The surface that the binder covers on TrpR YerC/YecD, a protein from Coriobacteriia, is formed by helices and the short loops between them. The binder is an antibody Fv, and each candidate is compared with the parent sequence, meaning the best design up to that point. All structures and outcomes are computed predictions, and none has been measured in a laboratory.

The target sequence is: MTVAGEKNDELGRLLEALCSLETTEEARALLADLCTPREVEDLSQRLEVARMLAAGASYADVSRTTGASSTTVSRVSKCLNGEKGGYRMVLSRLGE

The starting design is: VH: QVQLQESGPGLVKPSQTLSLTCSFSGFSLTSPSAAVGWIRQPSGKGLEWLAYILSSDIGYYNPSLKSRLTISKDTSKNQVSLKITSVTAADTAVYFCARIAFSSFDYWGQGTLVTVSS VL: DIQMTQSTSSLSASVGDRVTITCRASQRIDNLLAWYQQKPGKAVKLLIYYASYLESGVPSRFSGSGSGTDYTLTISSLQQEDFATYFCQQNEDSTSTFGQGTKLEIK

Co-folded model of the target and the binder:
């Protein structure tokens, strides 16, 4: 099922591919093929920033612990409490 | 199910150190999934945040009380403790512990009354 | 230090009424605001987090709104069990403060 408002089928196909994954081994394999090692590091860092912020960590402590820039921490914070809800949804599921 | 319960001395004499323990179940303090904090309420008054601690042992404290507070945890026992030094009658309150998720206190204990009196 | 002000300390209403409770921050906060309900003899209950997100298990008659410095909690059709004290709370950069509370009483 494609997301409303998407301009092309390429993004829709990526979304369907991500939703087809059933194990962490499958996710590792797809990310390794789709992403550079640096891109995987950046994605992992943003998720960790979100986890720490949700637990109440200060921006300074998040930056120190994760190595993320203050700009990255601030951007993730705005996404965490913003309209899209992707971080909130995933963190709720993983915290359960 | 998430549950938290406070335990404390009930009565403490002025100038002594107040020690409180929060025992919880239904979650654990594993990094970075959880934080636990303390809030107090004097009789007939509002809520005052005291401190909270992350699974990584980083603690955050109310600046007006920071010099008197120490928060700590024992992850293996699912416990978080708070110490308040040099207590006075102003520290008489119901003390709550609560879990933090999404920068808010999503589960609270029932509270324990602590009275500071000669 | 960010101060949270609930300008109304007590509010009277009847079952079925629409009720709003307001909370003002002394400086802008990035929607890091929560609403809590407290009844005597009961554990404090989280209602709303991040200004507008309803906590699981909270009735849909509760909603939160606002941005910047001004935030509101709305109860769309007051029920008997909603008579309680309501607190707002902010947690900007790991320093938490509560409003002084608004007691909602039966008229």
């Amino acid at each position: 099922m494609t997301v409303a408002g998407e301009k092309n089928d390429e993004l829709g196909r990526l979304l369907e591919a991500l939703c087809s994954l059933e194990t962490t081994e499958e996710a590792r394999a797809l990310l390794a093929d789709l992403c550079t090692p640096r891109e995987v590091e950046d994605l992992s860092q943003r998720l960790e920033v979100a986890r720490m912020l949700a637990a109440g960590a200060s921006y300074a402590d998040v930056s120190r612990t994760t190595g993320a820039s203050s700009t990255t921490v601030s951007r993730v914070s705005k996404c965490l409490n913003g309209e899209k809800g992707g971080y909130r949804m995933v963190l709720s599921r993983l915290g359960e | 199910q998430v549950q938290l319960q406070e335990s404390g001395p009930g009565l403490v004499k002025p100038s002594q150190t107040l020690s409180l323990t929060c025992s919880f179940s239904g979650f654990s303090l594993t990094s970075p999934s959880a934080a636990v904090g303390w809030i107090r309420q004097p009789s007939g008054k509002g809520l005052e945040w005291l401190a909270y601690i992350l699974s990584s042992d980083i603690g955050y404290y109310n600046p007006s009380l920071k010099s008197r507070l120490t928060i700590s945890k024992d992850t293996s026992k699912n416990q978080v403790s708070l110490k308040i030094t040099s207590v006075t009658a102003a520290d008489t309150a119901v003390y709550f512990c609560a879990r933090i998720a999404f920068s808010s206190f999503d589960y609270w204990g029932q509270g324990t009354l602590v009275t500071v009196s000669s | 230090d960010i101060q949270m002000t609930q300008s109304t300390s007590s509010l009277s209403a009847s079952v079925g009424d629409r009720v709003t409770i307001t909370c003002r921050a002394s400086q802008r906060i990035d929607n890091l605001l929560a609403w809590y309900q407290q009844k005597p003899g009961k554990a404090v209950k989280l209602l709303i987090y991040y200004a507008s997100y309803l906590e699981s298990g909270v009735p849909s008659r509760f909603s939160g709104s606002g941005s910047g410095t001004d935030y509101t909690l709305t109860i769309s059709s007051l029920q008997q069990e909603d008579f309680a004290t309501y607190f707002c709370q902010q947690n900007e950069d790991s320093t938490s403060t509560f409003g002084q509370g608004t007691k909602l009483e039966i008229k």

Numbering is sequential along each chain and follows no antibody scheme. Binder residues are marked VH or VL, and unmarked residues belong to the target.

If the binder is given VH isoleucine 58 to leucine and VL tyrosine 50 to alanine, it is predicted to bind about as well as before, and the parent sequence stands. VH Leu58 rests against Asp61 as the isoleucine does. VL Ala50 gives up the ring's packing against Leu80, Asn81 and Arg88, and hydrogen bonds from VH Ser103 and VL Asp30 disappear. New contacts, including VH Phe102 with Leu80 and VL Leu32 with Asn81, may compensate.

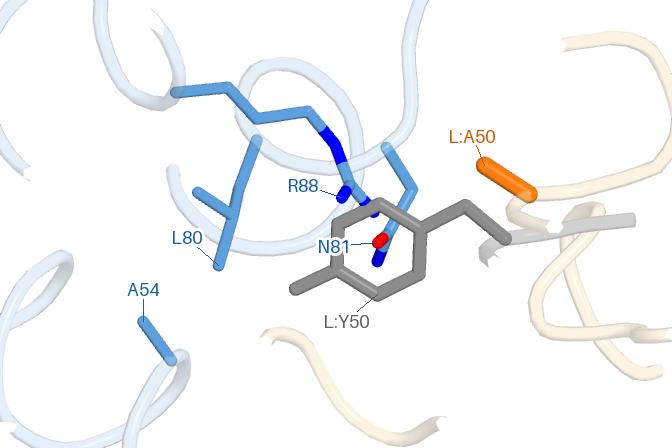
VL tyrosine 50 (gray) to alanine (orange), with target Ala54, Leu80, Asn81 and Arg88 in blue. The close-ups each come from a single predicted structure, whose polar contacts are dashed; the description keeps to bonds found in a majority of the models.

The candidate with VH alanine 35 to valine and VL aspartate 93 to tyrosine looks, in prediction, like a large step backward. In the parent, VH Ala35 grazes Ala55, while VL Asp93 lies against Ser58 and hydrogen-bonds to the Tyr59 backbone. Either larger side chain could crowd the interface, but no reliable complex emerges to show this.

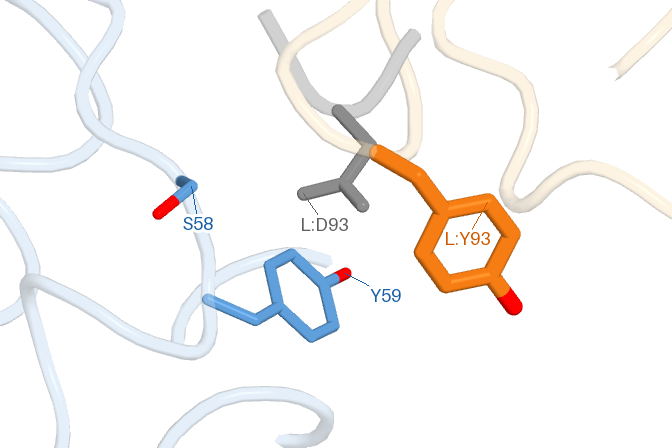
VL aspartate 93 to tyrosine, beside target Ser58 and Tyr59.

A single substitution is made, VH phenylalanine 102 to serine, and the computed outcome is a steep decline in binding. This CDR-H3 phenylalanine packs against Ala54, Arg88, Leu91 and Ser92, and its backbone bonds to that of Ala54. With serine the binder cannot be placed confidently, which suggests that the ring's nonpolar bulk anchors the loop.

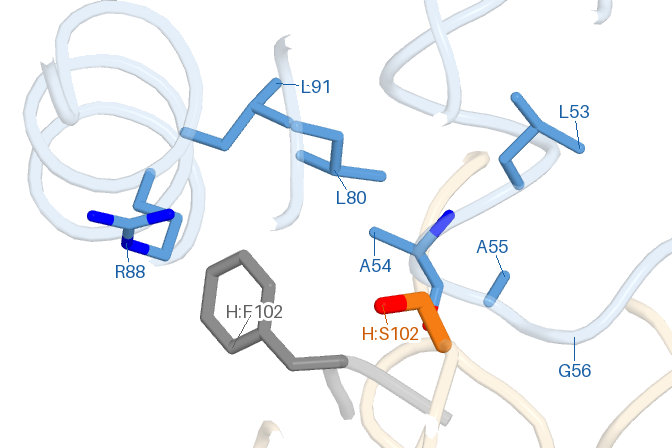
VH phenylalanine 102 to serine, overlaid on the parent pose near target Ala54, Arg88 and Leu91.

The VH phenylalanine 102 to isoleucine candidate is expected to bind far less strongly. Isoleucine is still hydrophobic, yet the binder finds no dependable position. A short, branched chain presumably cannot cover the surface between Ala54 and Leu91 as a flat ring does.

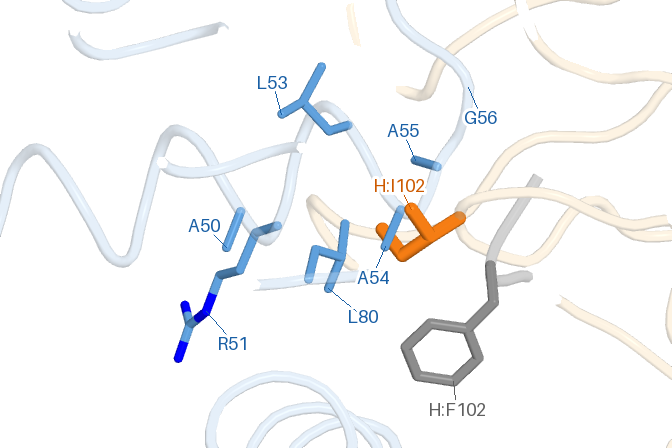
VH phenylalanine 102 to isoleucine, overlaid on the parent pose near target Leu53, Ala54 and Leu80.

With VH phenylalanine 102 to glutamate and VH serine 103 to valine, the modelled interaction loses much of its strength. Glutamate would bring charge to a largely nonpolar patch, and valine lacks the hydroxyl that bonds to the Leu53 backbone. The resulting complex is uncertain, and the effects cannot be separated.

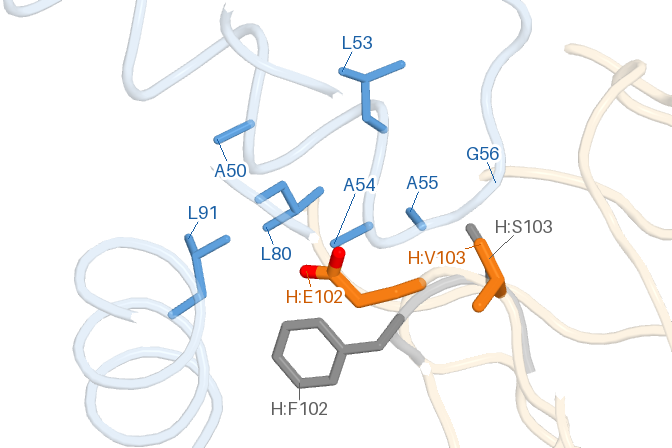
VH phenylalanine 102 to glutamate and serine 103 to valine, overlaid on the parent pose near target Leu53, Ala54 and Leu91.

Against the target, the candidate with VH serine 31 to asparagine and VH serine 103 to alanine is predicted to perform better, and it becomes the parent sequence. VH Asn31 brushes Arg51 and Gly95, where serine has no steady contact. VH Ala103 loses the bond to Leu53 but keeps its backbone bond with Ala54. Nearby, VH Ala35 settles against Ala55, VH Phe102 reaches Leu80, and VL Tyr53 trades a hydrogen bond with Arg88 for one with the Asn81 backbone. Closer seating may explain the gain, though neither substitution can be credited alone.

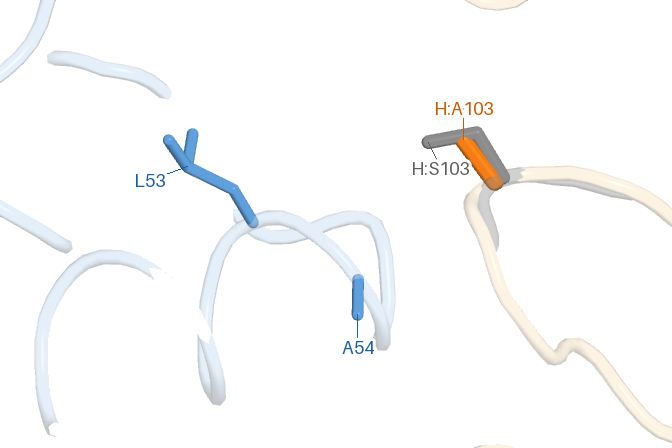
VH serine 103 to alanine, beside target Leu53 and Ala54.

Given VL leucine 32 to asparagine, the binder is expected to bind far worse. This CDR-L1 leucine only skims Tyr59 and Asn81, so its contacts do not explain why the candidate lacks a well-defined complex. It may instead support the neighbouring binder loops.

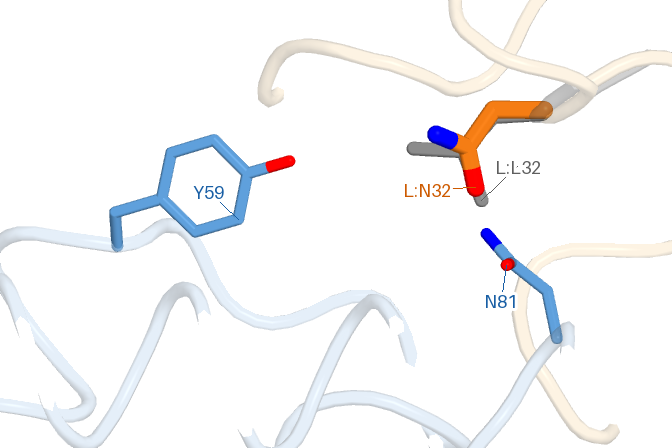
VL leucine 32 to asparagine, overlaid on the parent pose near target Tyr59 and Asn81.

Combining VH tyrosine 60 to histidine with VL aspartate 30 to histidine looks like a major setback for predicted binding. VH Tyr60, in CDR-H2, lies across Ala57, Ser58 and Asp61, hydrogen-bonding to Asp61 and the Ser58 backbone, while the VL Asp30 backbone bonds to Asn81. The new arrangement is unresolved, but histidine may be too short to reproduce the tyrosine's bonds.

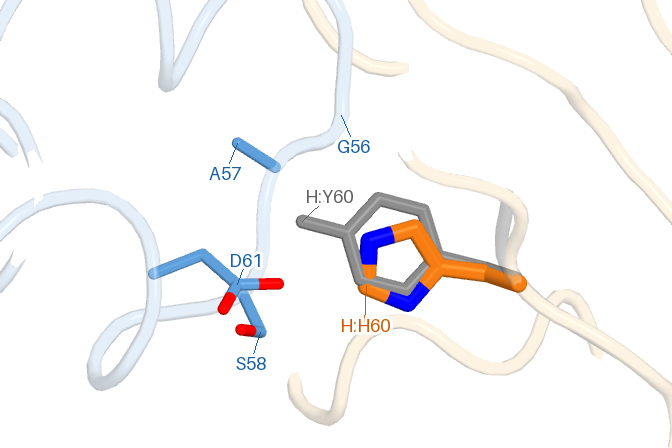
VH tyrosine 60 to histidine, overlaid on the parent pose near target Ala57, Ser58 and Asp61.

The next substitutions are VH alanine 103 to threonine and VL tyrosine 53 to phenylalanine, and computed binding falls sharply. Threonine adds a branch beside the backbone bond with Ala54. Phenylalanine removes the hydroxyl through which CDR-L2 bonds to the backbones of Asn81 and Gly82. Either could be responsible, and no trustworthy structure distinguishes them.

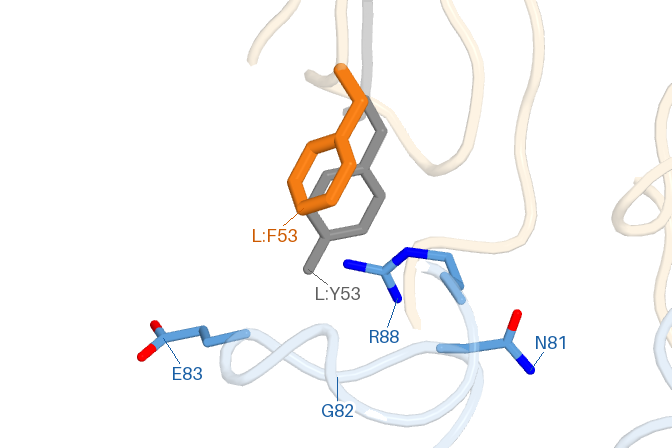
VL tyrosine 53 to phenylalanine, beside target Asn81, Gly82, Glu83 and Arg88.

The candidate with VH proline 32 to arginine and VH tyrosine 60 to isoleucine is predicted to bind much less strongly. The CDR-H1 proline rests on Arg51, where arginine would bring like charges together, and isoleucine cannot supply the tyrosine's hydrogen bonds. These explanations are inferred from the parent, since the candidate's own placement is doubtful.

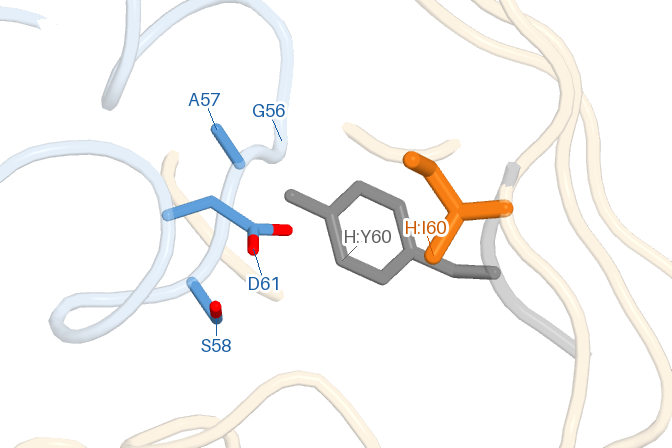
VH tyrosine 60 to isoleucine, beside target Ala57, Ser58 and Asp61.

With VH tyrosine 60 to valine and VH alanine 103 to isoleucine, the modelled interaction weakens greatly, leaving no convincing complex. Valine offers no polar group to Ser58 or Asp61, and isoleucine may obstruct the close backbone approach to Ala54.

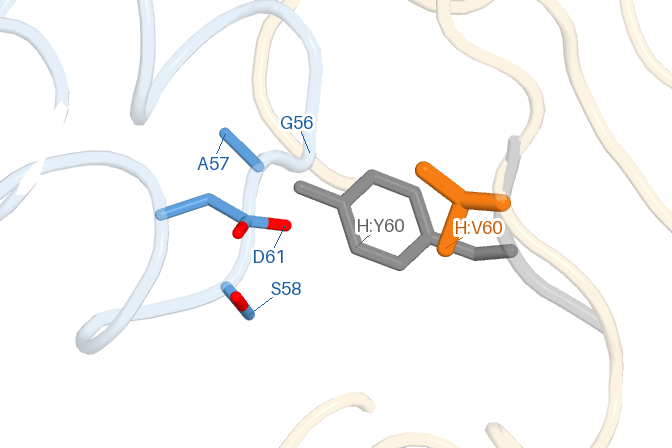
VH tyrosine 60 to valine, overlaid on the parent pose near target Ala57, Ser58 and Asp61.

Against the target, VH proline 32 to methionine with VL leucine 32 to histidine is computed to perform far worse than the parent sequence. A flexible chain replaces the rigid ring at Arg51, and a polar ring replaces the leucine near Tyr59 and Asn81. No clear binding geometry results. The earlier asparagine at VL position 32 makes the loss of leucine a plausible cause.

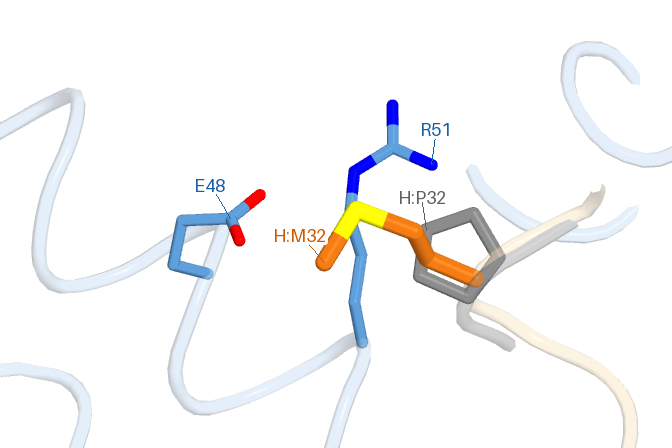
VH proline 32 to methionine, overlaid on the parent pose near target Glu48 and Arg51.

If the binder receives VH alanine 34 to leucine, it is predicted to bind far better, and the substitution is carried forward. Like alanine, the leucine makes only glancing contact with Ala55. Its neighbour VH Ser33 now packs against Arg51, while VH Tyr60 loses its packing against Asp61. These small shifts hardly explain so large a gain. Leucine may fill space within the binder and steady CDR-H1.

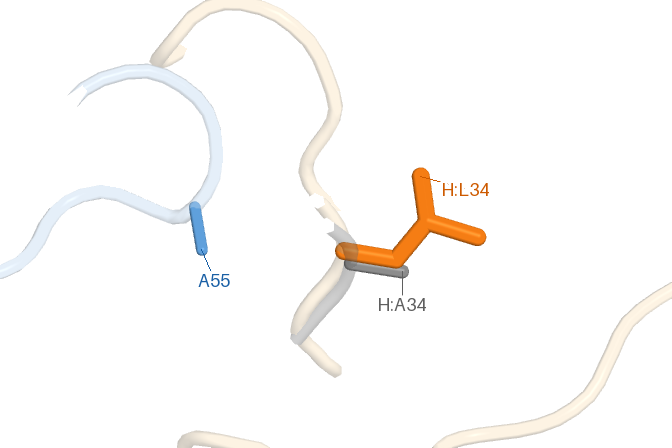
VH alanine 34 to leucine, beside target Ala55.

As modelled, the VH phenylalanine 102 to tryptophan candidate looks like a step backward. Tryptophan keeps the backbone bond and the packing against Ala54, Leu80, Arg88 and Leu91, and adds Ser92. Although VH Tyr60 regains its packing against Asp61, that of VH Ser33 against Arg51 and VL Glu92 against Tyr59 is lost. The larger ring seems to fit at a cost to the surrounding interface.

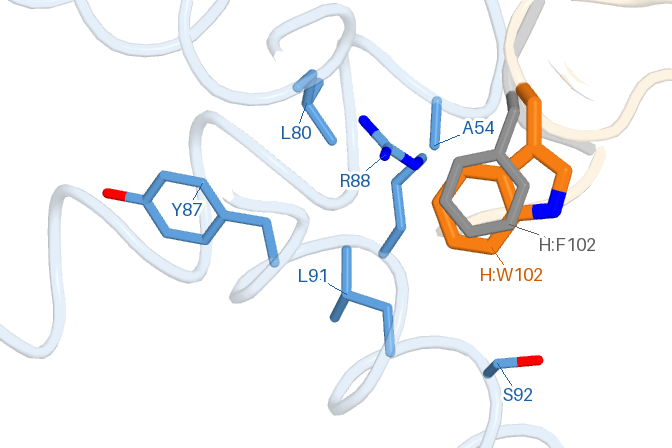
VH phenylalanine 102 to tryptophan, among target Ala54, Leu80, Arg88, Leu91 and Ser92.

In CDR-L3, VL glutamate 92 to tyrosine is made together with VL serine 94 to glycine. The predicted outcome is an improvement, and both enter the parent sequence. VL Tyr92 still lies against Tyr59, without the glutamate's hydrogen bond. VL Gly94 exchanges packing against Ser58 for light contact with Gly56, Ala57 and Ser58. Aromatic packing or greater backbone freedom could account for the gain.

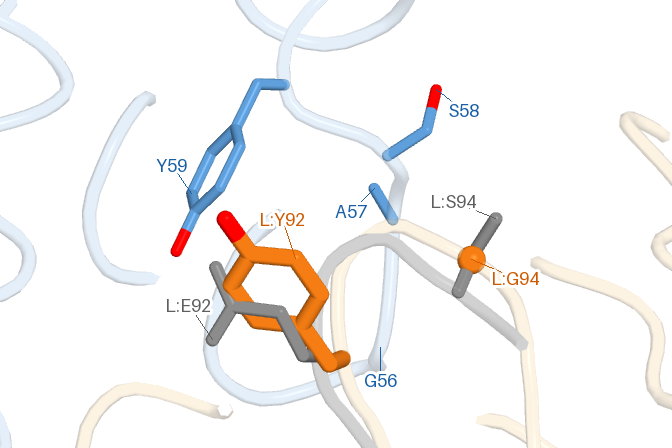
VL glutamate 92 to tyrosine and serine 94 to glycine, beside target Gly56, Ala57, Ser58 and Tyr59.

The candidate with VH alanine 103 to glutamate and VL tyrosine 49 to phenylalanine is expected to bind far less strongly, and its position on the target is uncertain. The framework residue VL Tyr49 only grazes Arg88, whereas glutamate would put bulk and charge beside the backbone bond with Ala54. Glutamate is thus the likelier cause, although it is not tested alone.

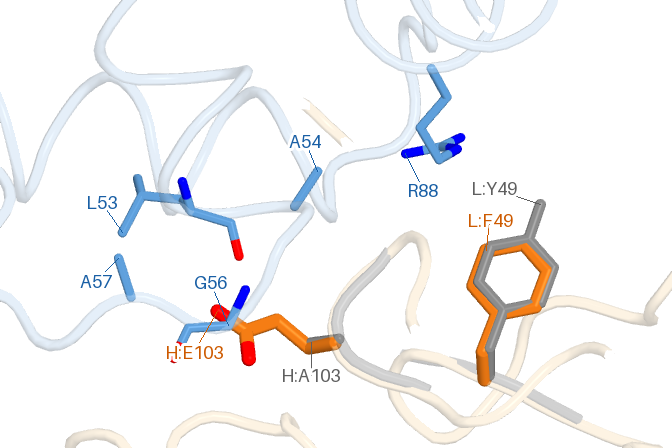
VH alanine 103 to glutamate and VL tyrosine 49 to phenylalanine, overlaid on the parent pose near target Leu53, Ala54 and Arg88.

With VH proline 32 to alanine, the computed interaction keeps roughly its strength, and the parent sequence is retained. Packing against Arg51 gives way to faint contact with Arg51, Met52 and Ala55, and VL Tyr53 recovers its hydrogen bond to Arg88. Proline therefore appears dispensable, and the earlier losses with arginine and methionine may reflect their size or the accompanying substitutions.

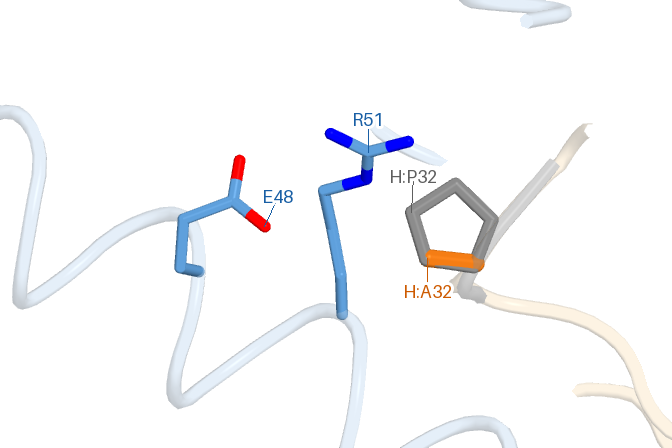
VH proline 32 to alanine, beside target Glu48 and Arg51.

The best design overall carries VH serine 31 to asparagine, alanine 34 to leucine and serine 103 to alanine, with VL glutamate 92 to tyrosine and serine 94 to glycine. Its interface is modelled with confidence, and it is predicted to bind far better than the starting design.

Its sequence is: VH: QVQLQESGPGLVKPSQTLSLTCSFSGFSLTNPSLAVGWIRQPSGKGLEWLAYILSSDIGYYNPSLKSRLTISKDTSKNQVSLKITSVTAADTAVYFCARIAFASFDYWGQGTLVTVSS VL: DIQMTQSTSSLSASVGDRVTITCRASQRIDNLLAWYQQKPGKAVKLLIYYASYLESGVPSRFSGSGSGTDYTLTISSLQQEDFATYFCQQNYDGTSTFGQGTKLEIK

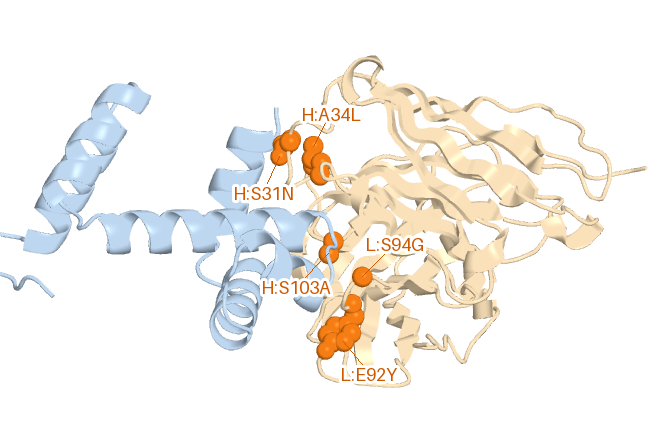
The whole final complex, with the target pale blue, the binder pale orange and the side chains that differ from the start as orange spheres.

The predictions favor a binder whose CDR-H3 backbone pairs with Ala54, with phenylalanine at VH position 102 covering Ala54, Leu80, Arg88 and Leu91. Serine and isoleucine fare far worse there, and even tryptophan is a loss. They also favor leucine at VH position 34 and VL position 32, although neither makes much contact, and VL Tyr92 with VL Gly94 as a pair beside Ser58 and Tyr59. VH positions 32 and 58 and VL position 50 appear more forgiving.

On evidence from paired substitutions only, VH position 103 is best kept small, and VH Tyr60, VL Tyr53 and VL Asp93 are worth retaining for their hydrogen bonds to exposed target backbone. The predictions argue against removing those polar groups, against branching or charge at VH positions 102 and 103, and against a polar replacement for VL Leu32.